# Fitting a nanobody to a helix-hairpin-helix protein

How does a binder grip a surface with few large hydrophobic side chains? On this helix-hairpin-helix domain-containing protein from Rhodospirillales, the site is a loop of glycine, proline and phenylalanine, bordered by polar helix residues and the end of the chain. A binder must cover exposed backbone while making up for the water it displaces.

Target sequence: MAEQPRDQIQGSSIRHQVGNKPVNLNKAGREELMSVRGIGPGRADEIIAHRNQHGPFGSVSDLQQLNLVDPGEMAELRDRLTV

Starting nanobody: EVQLVESGGGLVQAGDSLRLSCTASGRTDGIAIAAWFRQAPGKEREFVSVINWRKGSIDYADSVRGRFSISADSAKNTVYLQMNSLKPEDTAVYYCAVRVLTLDSSGNPRPSPAHWGQGTQVTVSS

Backbone model:
Amino acid sequence: MAEQPRDQIQGSSIRHQVGNKPVNLNKAGREELMSVRGIGPGRADEIIAHRNQHGPFGSVSDLQQLNLVDPGEMAELRDRLTV
Amino acid sequence: EVQLVESGGGLVQAGDSLRLSCTASGRTDGIAIAAWFRQAPGKEREFVSVINWRKGSIDYADSVRGRFSISADSAKNTVYLQMNSLKPEDTAVYYCAVRVLTLDSSGNPRPSPAHWGQGTQVTVSS
């Protein structure tokens, strides 16, 4: 039975755990959002402000369409984020 | 187009439970995600809970996890928030919001505005 926690590091070998979960754009707080490479404090704050003001994100692609990330950044982020 | 009405708020004592309802009407086909937010006096509106039908997932803000539960009855077009073990810190106006999945002519998701209810007041006294 797979458990969420594997923890990471770990001796000299890379442990492959079924996954670090993607970070949920609708739930995550500032620090959890910032744990995603490419999301700094300013962008994390913009994401949170947007959902608080305009409601839940409908898809991760909303970030690009709302100009919160660039298309190139989106390619690197999409597997690390979810809604 | 889509109208949302919240109900079930009220004045209760710490430790009590309440169930909020959010009933959708109008063009409700295609609702893909529903969420609860809340706004306490003097604070920004904040996320409480979300249900995502496309992914089949549910999530909660850490401050309510284990005490609140989101659910839905699709036959009634209603989303619920069961709030147990209420604390004075839960005092807020609670809003539901939904987002409809809209596809463009190529079949890709297109952003659309979320729809909001007008809110229902929950007050928890000590």

Residues are numbered sequentially along each chain, without an antibody numbering scheme. However reasonable they look, all structures and binding effects here are computed and have not been measured. Each mutant is built from the running best and compared with it. Edits always refer to the binder, whose variable loops are CDR1, CDR2 and CDR3.

## The edges of the site

Problem 1. Binder Asn52 in CDR2 hydrogen-bonds to the backbone of target Val83, and binder Pro111 in CDR3 rests on target Gln65. What do N52D and P111I do together?

Solution. Predicted affinity is far lower, and no reliable pose emerges. Aspartate may be repelled near the end of the target chain, or losing proline may loosen CDR3; the pair cannot tell us which.

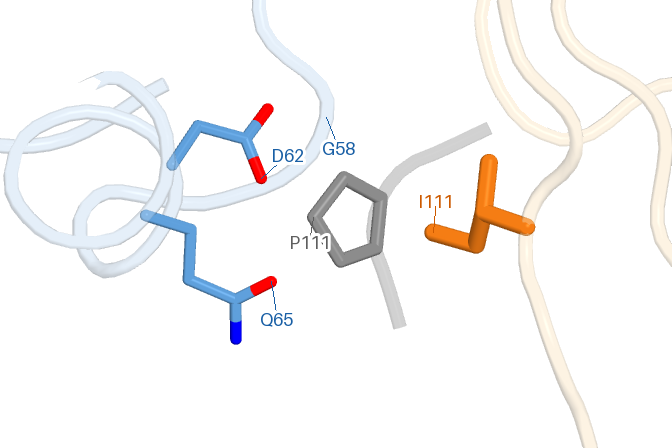
P111I overlaid on the earlier pose near target Asp62 and Gln65, with the old side chain gray, the new one orange and target residues blue. Only one of the repeated predictions is pictured each time, with dashes for its possible hydrogen bonds; only those that persist from model to model count as bonds in the text.

Problem 2. Binder Ile33 in CDR1 lies against target Pro56, while binder Lys55 in CDR2 hydrogen-bonds to target Thr82. How does I33E with K55I fare?

Solution. The pair is predicted to be severely damaging, and the complex cannot be modelled with confidence. Putting a charge against proline and removing a hydrogen-bond donor could each contribute.

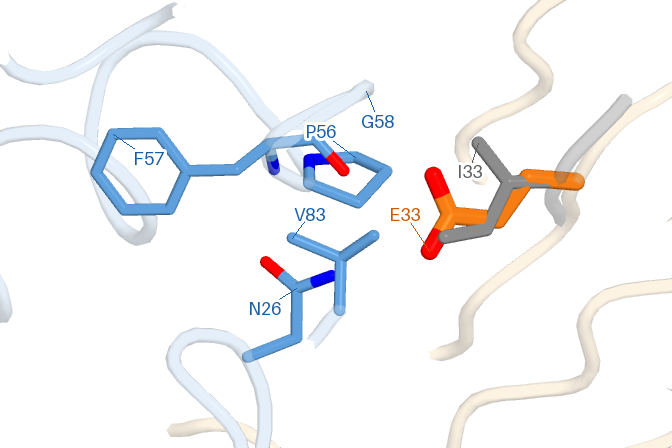
I33E overlaid on the earlier pose near target Pro56, Gly58 and Val83.

## CDR3 and the target's central loop

Problem 3. Binder Arg99 in CDR3 hydrogen-bonds to the backbone of target His54 and Pro56 and touches target Gly58. What follows from R99Y?

Solution. The edit is predicted to be advantageous, and this mutant becomes the running best. Tyr99 gives up the hydrogen bonds but stays on target Gly58, while binder Pro111 gains contact with target Asp62. A flat aromatic ring plausibly suits the backbone that glycine leaves exposed.

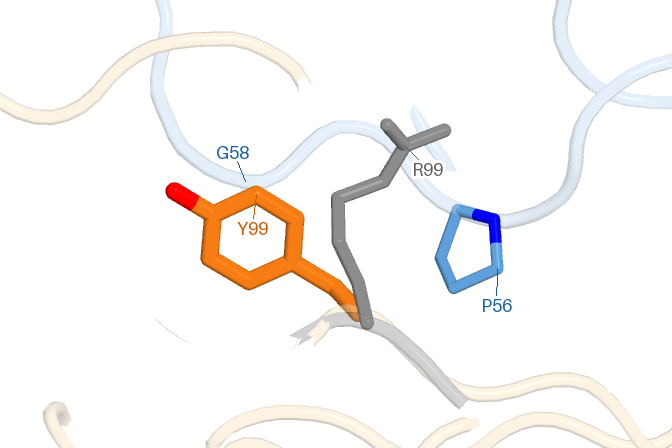
R99Y beside target Pro56 and Gly58, with the old binder overlaid on the new pose.

Problem 4. Binder Trp53 in CDR2 contacts target Met1 and Gln4, and binder Ala114 in CDR3 touches target His54. What is the effect of W53L with A114R?

Solution. Predicted affinity is much higher, so both edits join R99Y in the running best. Leu53 has no lasting target contact, whereas Arg114 lies along target His54 and Gly55, hydrogen-bonding to target His50 and the Gly55 backbone. The pose shifts: binder Ile33 reaches target Val83, binder Val50 meets target Asn26, and binder Tyr99 meets target Phe57. Binder Pro111 leaves target Asp62, Gln65 and Leu66. Arginine's reach and donor groups may help, although this mutant cannot divide the credit between the edits.

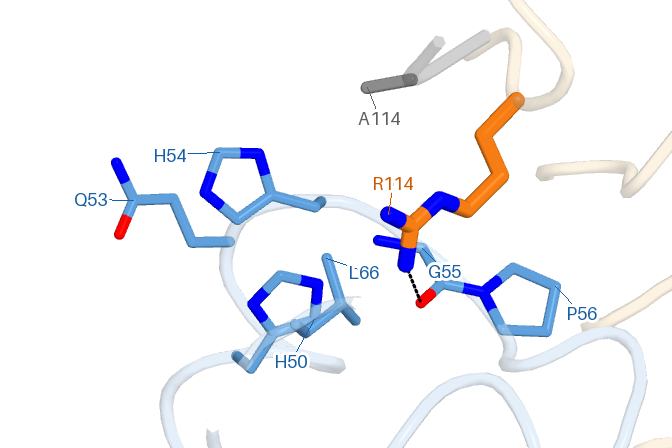
A114R with target His50, His54 and Gly55.

Problem 5. Binder Tyr99 now covers target Phe57 and Gly58. How does Y99K compare?

Solution. It is expected to reduce affinity sharply, and the pose is uncertain. A flexible, charged chain probably cannot replace the ring's broad face.

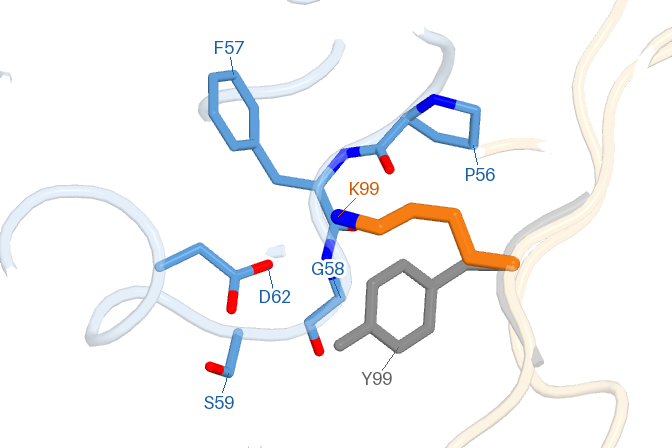
Y99K overlaid on the earlier pose near target Phe57 and Gly58.

Problem 6. What if Y99L offers the same target residues, Phe57 and Gly58, a hydrophobic side chain?

Solution. Predicted affinity is far lower, again without a dependable pose. Hydrophobicity alone seems insufficient, perhaps because branched leucine cannot lie flat.

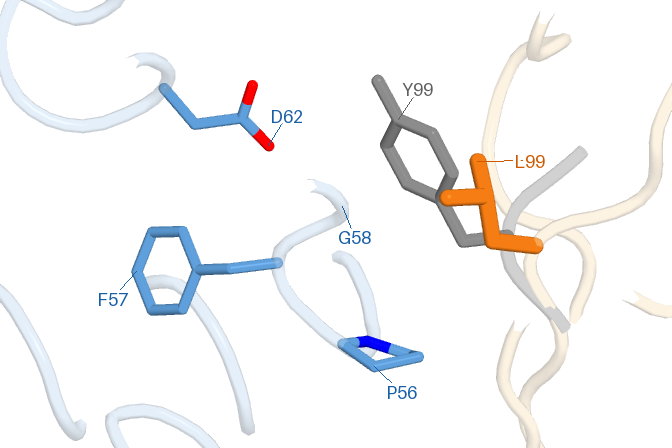
Y99L beside target Pro56, Phe57 and Gly58.

Problem 7. Binder Asp59 in CDR2 touches target Lys27, and binder Arg114 engages target His50, His54 and Gly55. What comes of D59S with R114I?

Solution. This mutant is predicted to be highly damaging and has no clear placement. Serine removes a negative charge beside a lysine, and isoleucine cannot make arginine's hydrogen bonds. Either loss could matter.

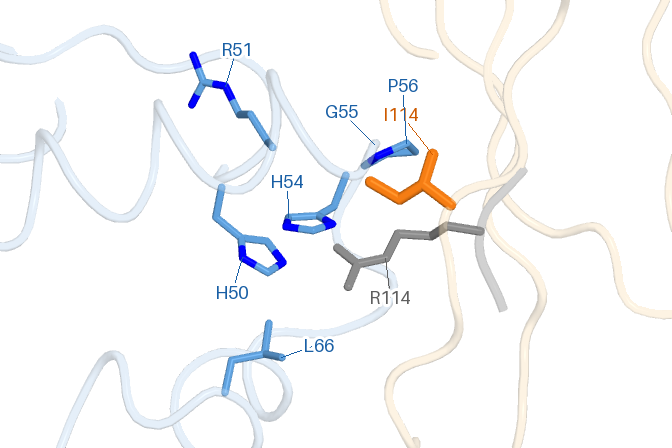
R114I overlaid on the earlier pose near target His50, His54 and Gly55.

## The CDR2 rim and the CDR3 contacts

Problem 8. Binder Lys55 hydrogen-bonds to target Thr82. What happens when K55E reverses its charge?

Solution. A large drop in affinity is predicted, with no trustworthy pose. Glutamate cannot donate a hydrogen bond as lysine does, and the target's nearby terminal carboxylate may repel it.

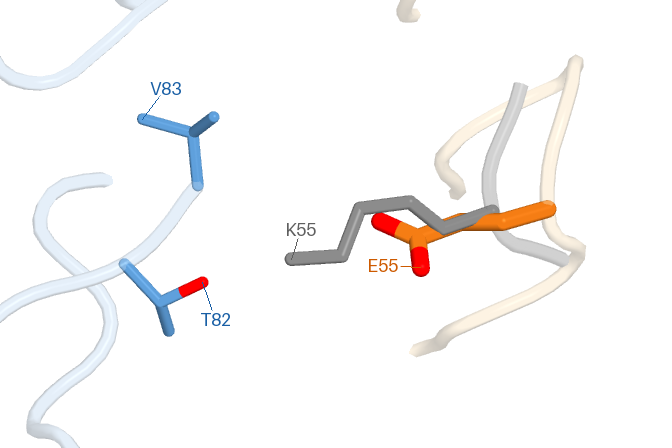
K55E overlaid on the earlier pose near target Thr82 and Val83.

Problem 9. Binder Arg114 both covers target His54 and Gly55 and hydrogen-bonds to target His50 and Gly55. How does R114V perform?

Solution. It is expected to reduce affinity greatly. Val114 touches target His54, Gly55 and Pro56, binder Phe37 gains target Gly55, and binder Pro111 returns to target Gln65. The hydrogen bonds are gone, however, and the extra packing apparently does not compensate.

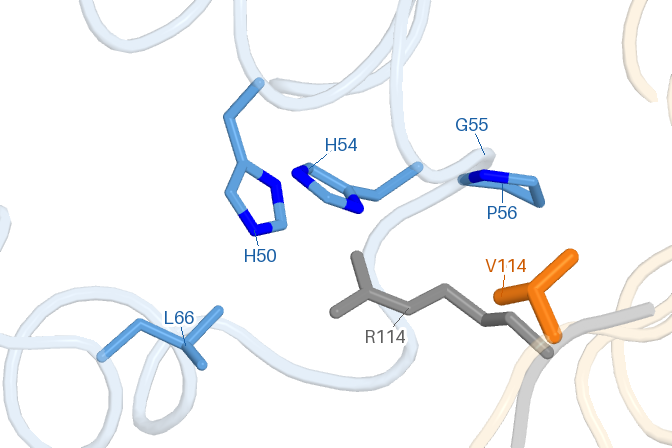
R114V with target His50, His54, Gly55 and Pro56.

Problem 10. Y99R and R114A restore the starting residues, replacing the tyrosine on target Phe57 and Gly58 and the arginine on target His50, His54 and Gly55. With Leu53 retained in the binder, what results?

Solution. Predicted affinity is far lower. Arg99 regains its hydrogen bonds to the backbone of target His54 and Pro56, while Ala114 only grazes the loop. Binder Phe37 and Pro111 pick up target Gly55 and Gln65, respectively. W53L by itself therefore seems unable to sustain the gains.

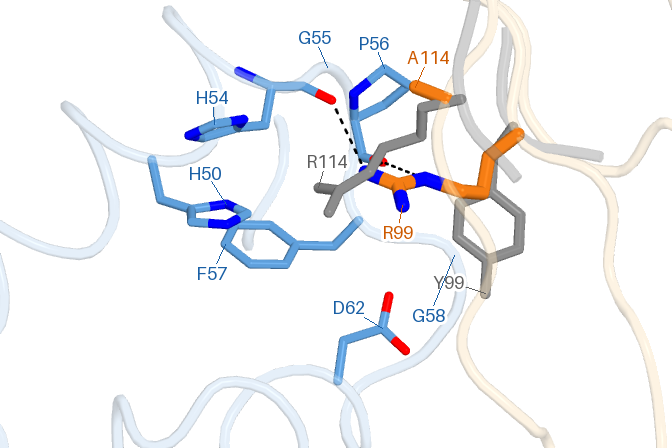
Y99R and R114A with target His50, His54, Pro56 and Gly58.

Problem 11. Y99R with R114Y swaps the binder's tyrosine on target Phe57 and Gly58 with its arginine at target His50, His54 and Gly55. Are they interchangeable?

Solution. The swap is predicted to be very damaging, and its pose is unresolved. Composition is unchanged, so where the ring and the donor groups sit appears to matter.

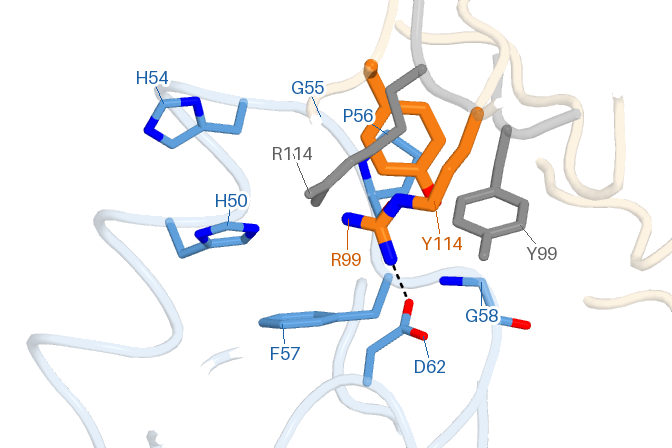
R114Y and Y99R with target His50, His54, Phe57 and Gly58.

Problem 12. Binder Ser57 in CDR2 brushes target Val83, and binder Tyr99 rests on target Phe57 and Gly58. What does S57T with Y99R do?

Solution. Affinity is predicted to fall steeply, and no convincing complex forms in the model. Losing the ring could explain this, so threonine's own effect remains unknown.

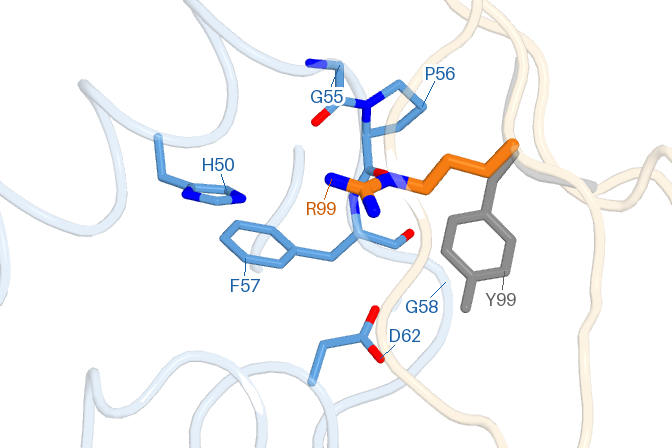
Y99R overlaid on the earlier pose near target Pro56, Phe57 and Gly58.

## CDR1 and the surrounding contacts

Problem 13. Binder Ile33 contacts target Pro56, Gly58 and Val83, and binder Arg114 hydrogen-bonds to target His50 and Gly55. How does I33L with R114N compare?

Solution. Predicted affinity is much lower, with the binder's position in doubt. Asparagine can donate hydrogen bonds but may be too short here, and leucine's different shape could also contribute.

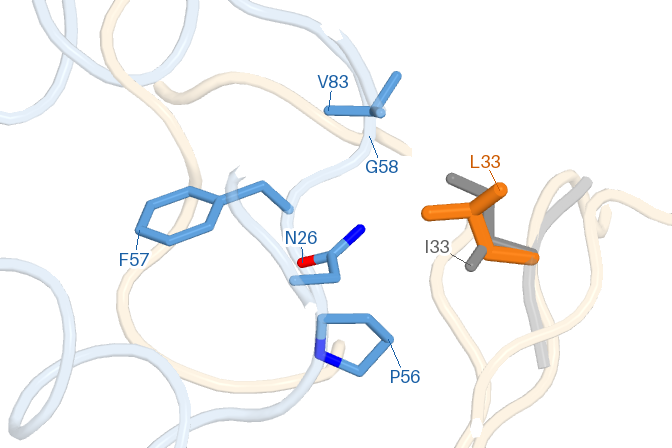
I33L overlaid on the earlier pose near target Pro56, Gly58 and Val83.

Problem 14. What does I33L do alone, replacing the isoleucine on target Pro56, Gly58 and Val83 with its isomer?

Solution. Even this edit is expected to reduce affinity by a wide margin. Leu33 keeps only target Gly58. Binder Tyr99 gains target Pro56 and a hydrogen bond to target Asp62, and binder Phe37 gains target Gly55. However, binder Val50 leaves target Asn26, and binder Arg114 loses its hydrogen bonds. Moving one branch point seems to disturb the fit across the interface.

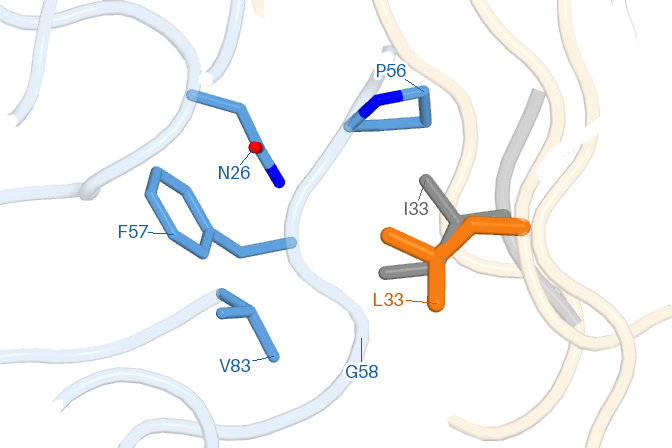
I33L with target Pro56, Gly58 and Val83.

Problem 15. Binder Arg114 donates hydrogen bonds to target His50 and Gly55. What does the hydroxyl introduced by R114S achieve?

Solution. The edit is predicted to be severely damaging and yields no reliable pose. Serine is polar but probably lacks the reach to bridge those partners.

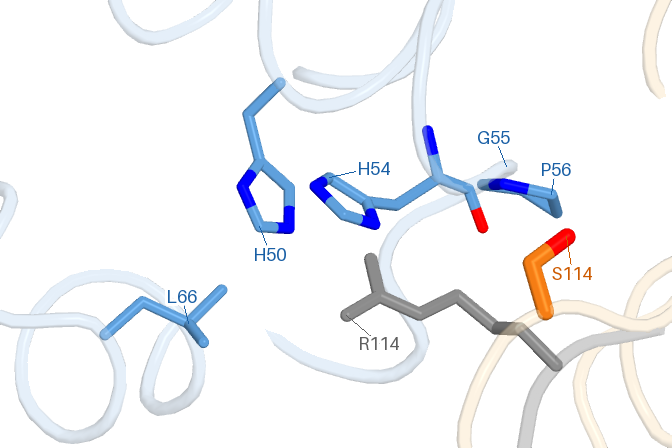
R114S overlaid on the earlier pose near target His50, His54 and Gly55.

Problem 16. Binder Ile33 touches target Pro56, Gly58 and Val83, while binder Tyr99 covers target Phe57 and Gly58. What follows from I33P with Y99D?

Solution. Predicted affinity is far lower, and the pose is ambiguous. Proline may distort CDR1, while aspartate replaces the ring with a negative charge near target Asp62. Their effects cannot be separated.

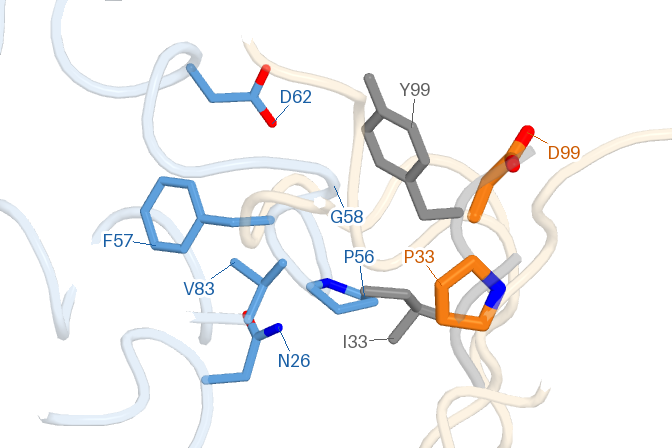
I33P and Y99D overlaid on the earlier pose near target Pro56, Phe57, Gly58 and Asp62.

Problem 17. Binder Val98 in CDR3 makes only glancing contact with target Pro56. How does V98R fare?

Solution. It is expected to reduce affinity heavily, leaving no credible pose. So slight a contact does not explain the loss, though a long, charged side chain might crowd the interface or unsettle CDR3.

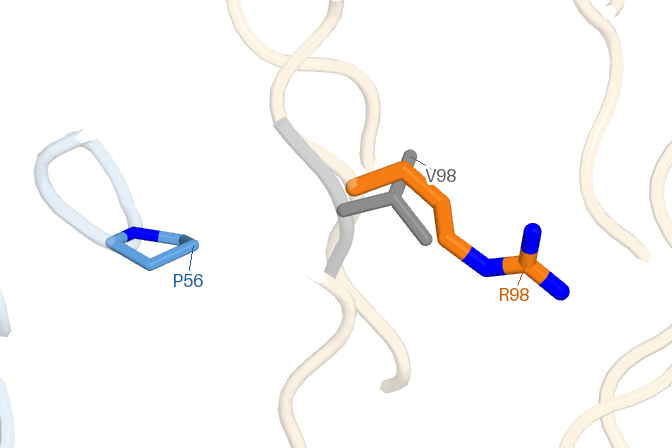
V98R beside target Pro56.

Problem 18. Binder Asp59 touches target Lys27, and binder Tyr99 lies on target Phe57 and Gly58. What happens with D59Q and Y99Q?

Solution. The pair is predicted to be strongly damaging, and the complex is poorly defined. Both the charge and the ring are lost, so the aspartate's own importance stays unsettled.

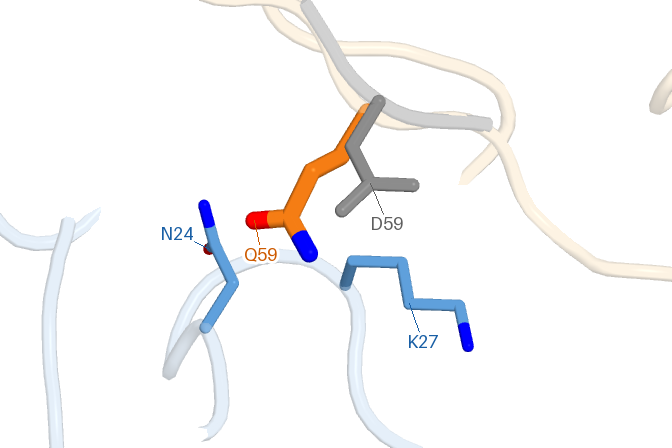
D59Q overlaid on the earlier pose near target Asn24 and Lys27.

## What the target wants from a binder

The best design overall is mutant 4, carrying W53L, R99Y and A114R. Its predicted affinity is far higher than that of the starting nanobody, and its interface is modelled with confidence.

Final sequence: EVQLVESGGGLVQAGDSLRLSCTASGRTDGIAIAAWFRQAPGKEREFVSVINLRKGSIDYADSVRGRFSISADSAKNTVYLQMNSLKPEDTAVYYCAVYVLTLDSSGNPRPSPRHWGQGTQVTVSS

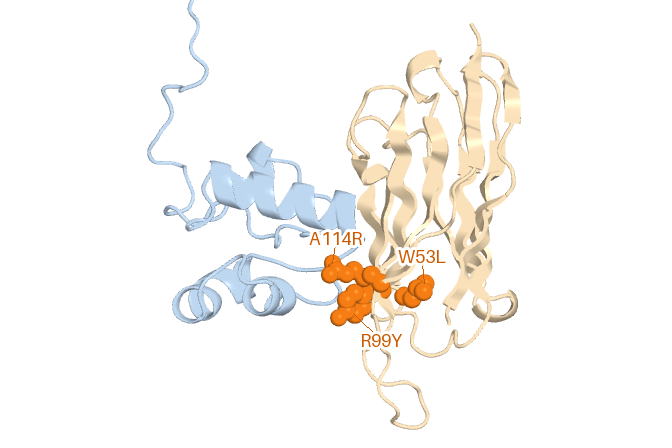
The final complex, with the target pale blue, the binder pale orange and side chains that differ from the start as orange spheres.

The predictions favor a close fit around the target's loop from His54 to Gly58. Binder position 99 suits a flat aromatic ring, here tyrosine, over target Phe57 and Gly58. Position 114 suits arginine, long enough to lie along target His54 while hydrogen-bonding to target His50 and the Gly55 backbone. Position 33 suits isoleucine, fitted against target Pro56, Gly58 and Val83. At the rim, binder Lys55 supplies a positively charged donor for target Thr82.

The framework supports this core in the model, although it was never varied. Binder Phe37 and Arg45 meet target Asn52, binder Trp116 covers target His54 and Gly55, and binder Phe47 and Asp62 engage target Lys27, the aspartate through a salt bridge.

The predictions argue against lysine, arginine or leucine at binder position 99, short side chains at 114, leucine at 33, glutamate at 55 and arginine at 98. They also caution against judging an edit by the contacts it adds: here, the shape and reach of a few side chains appear to matter more.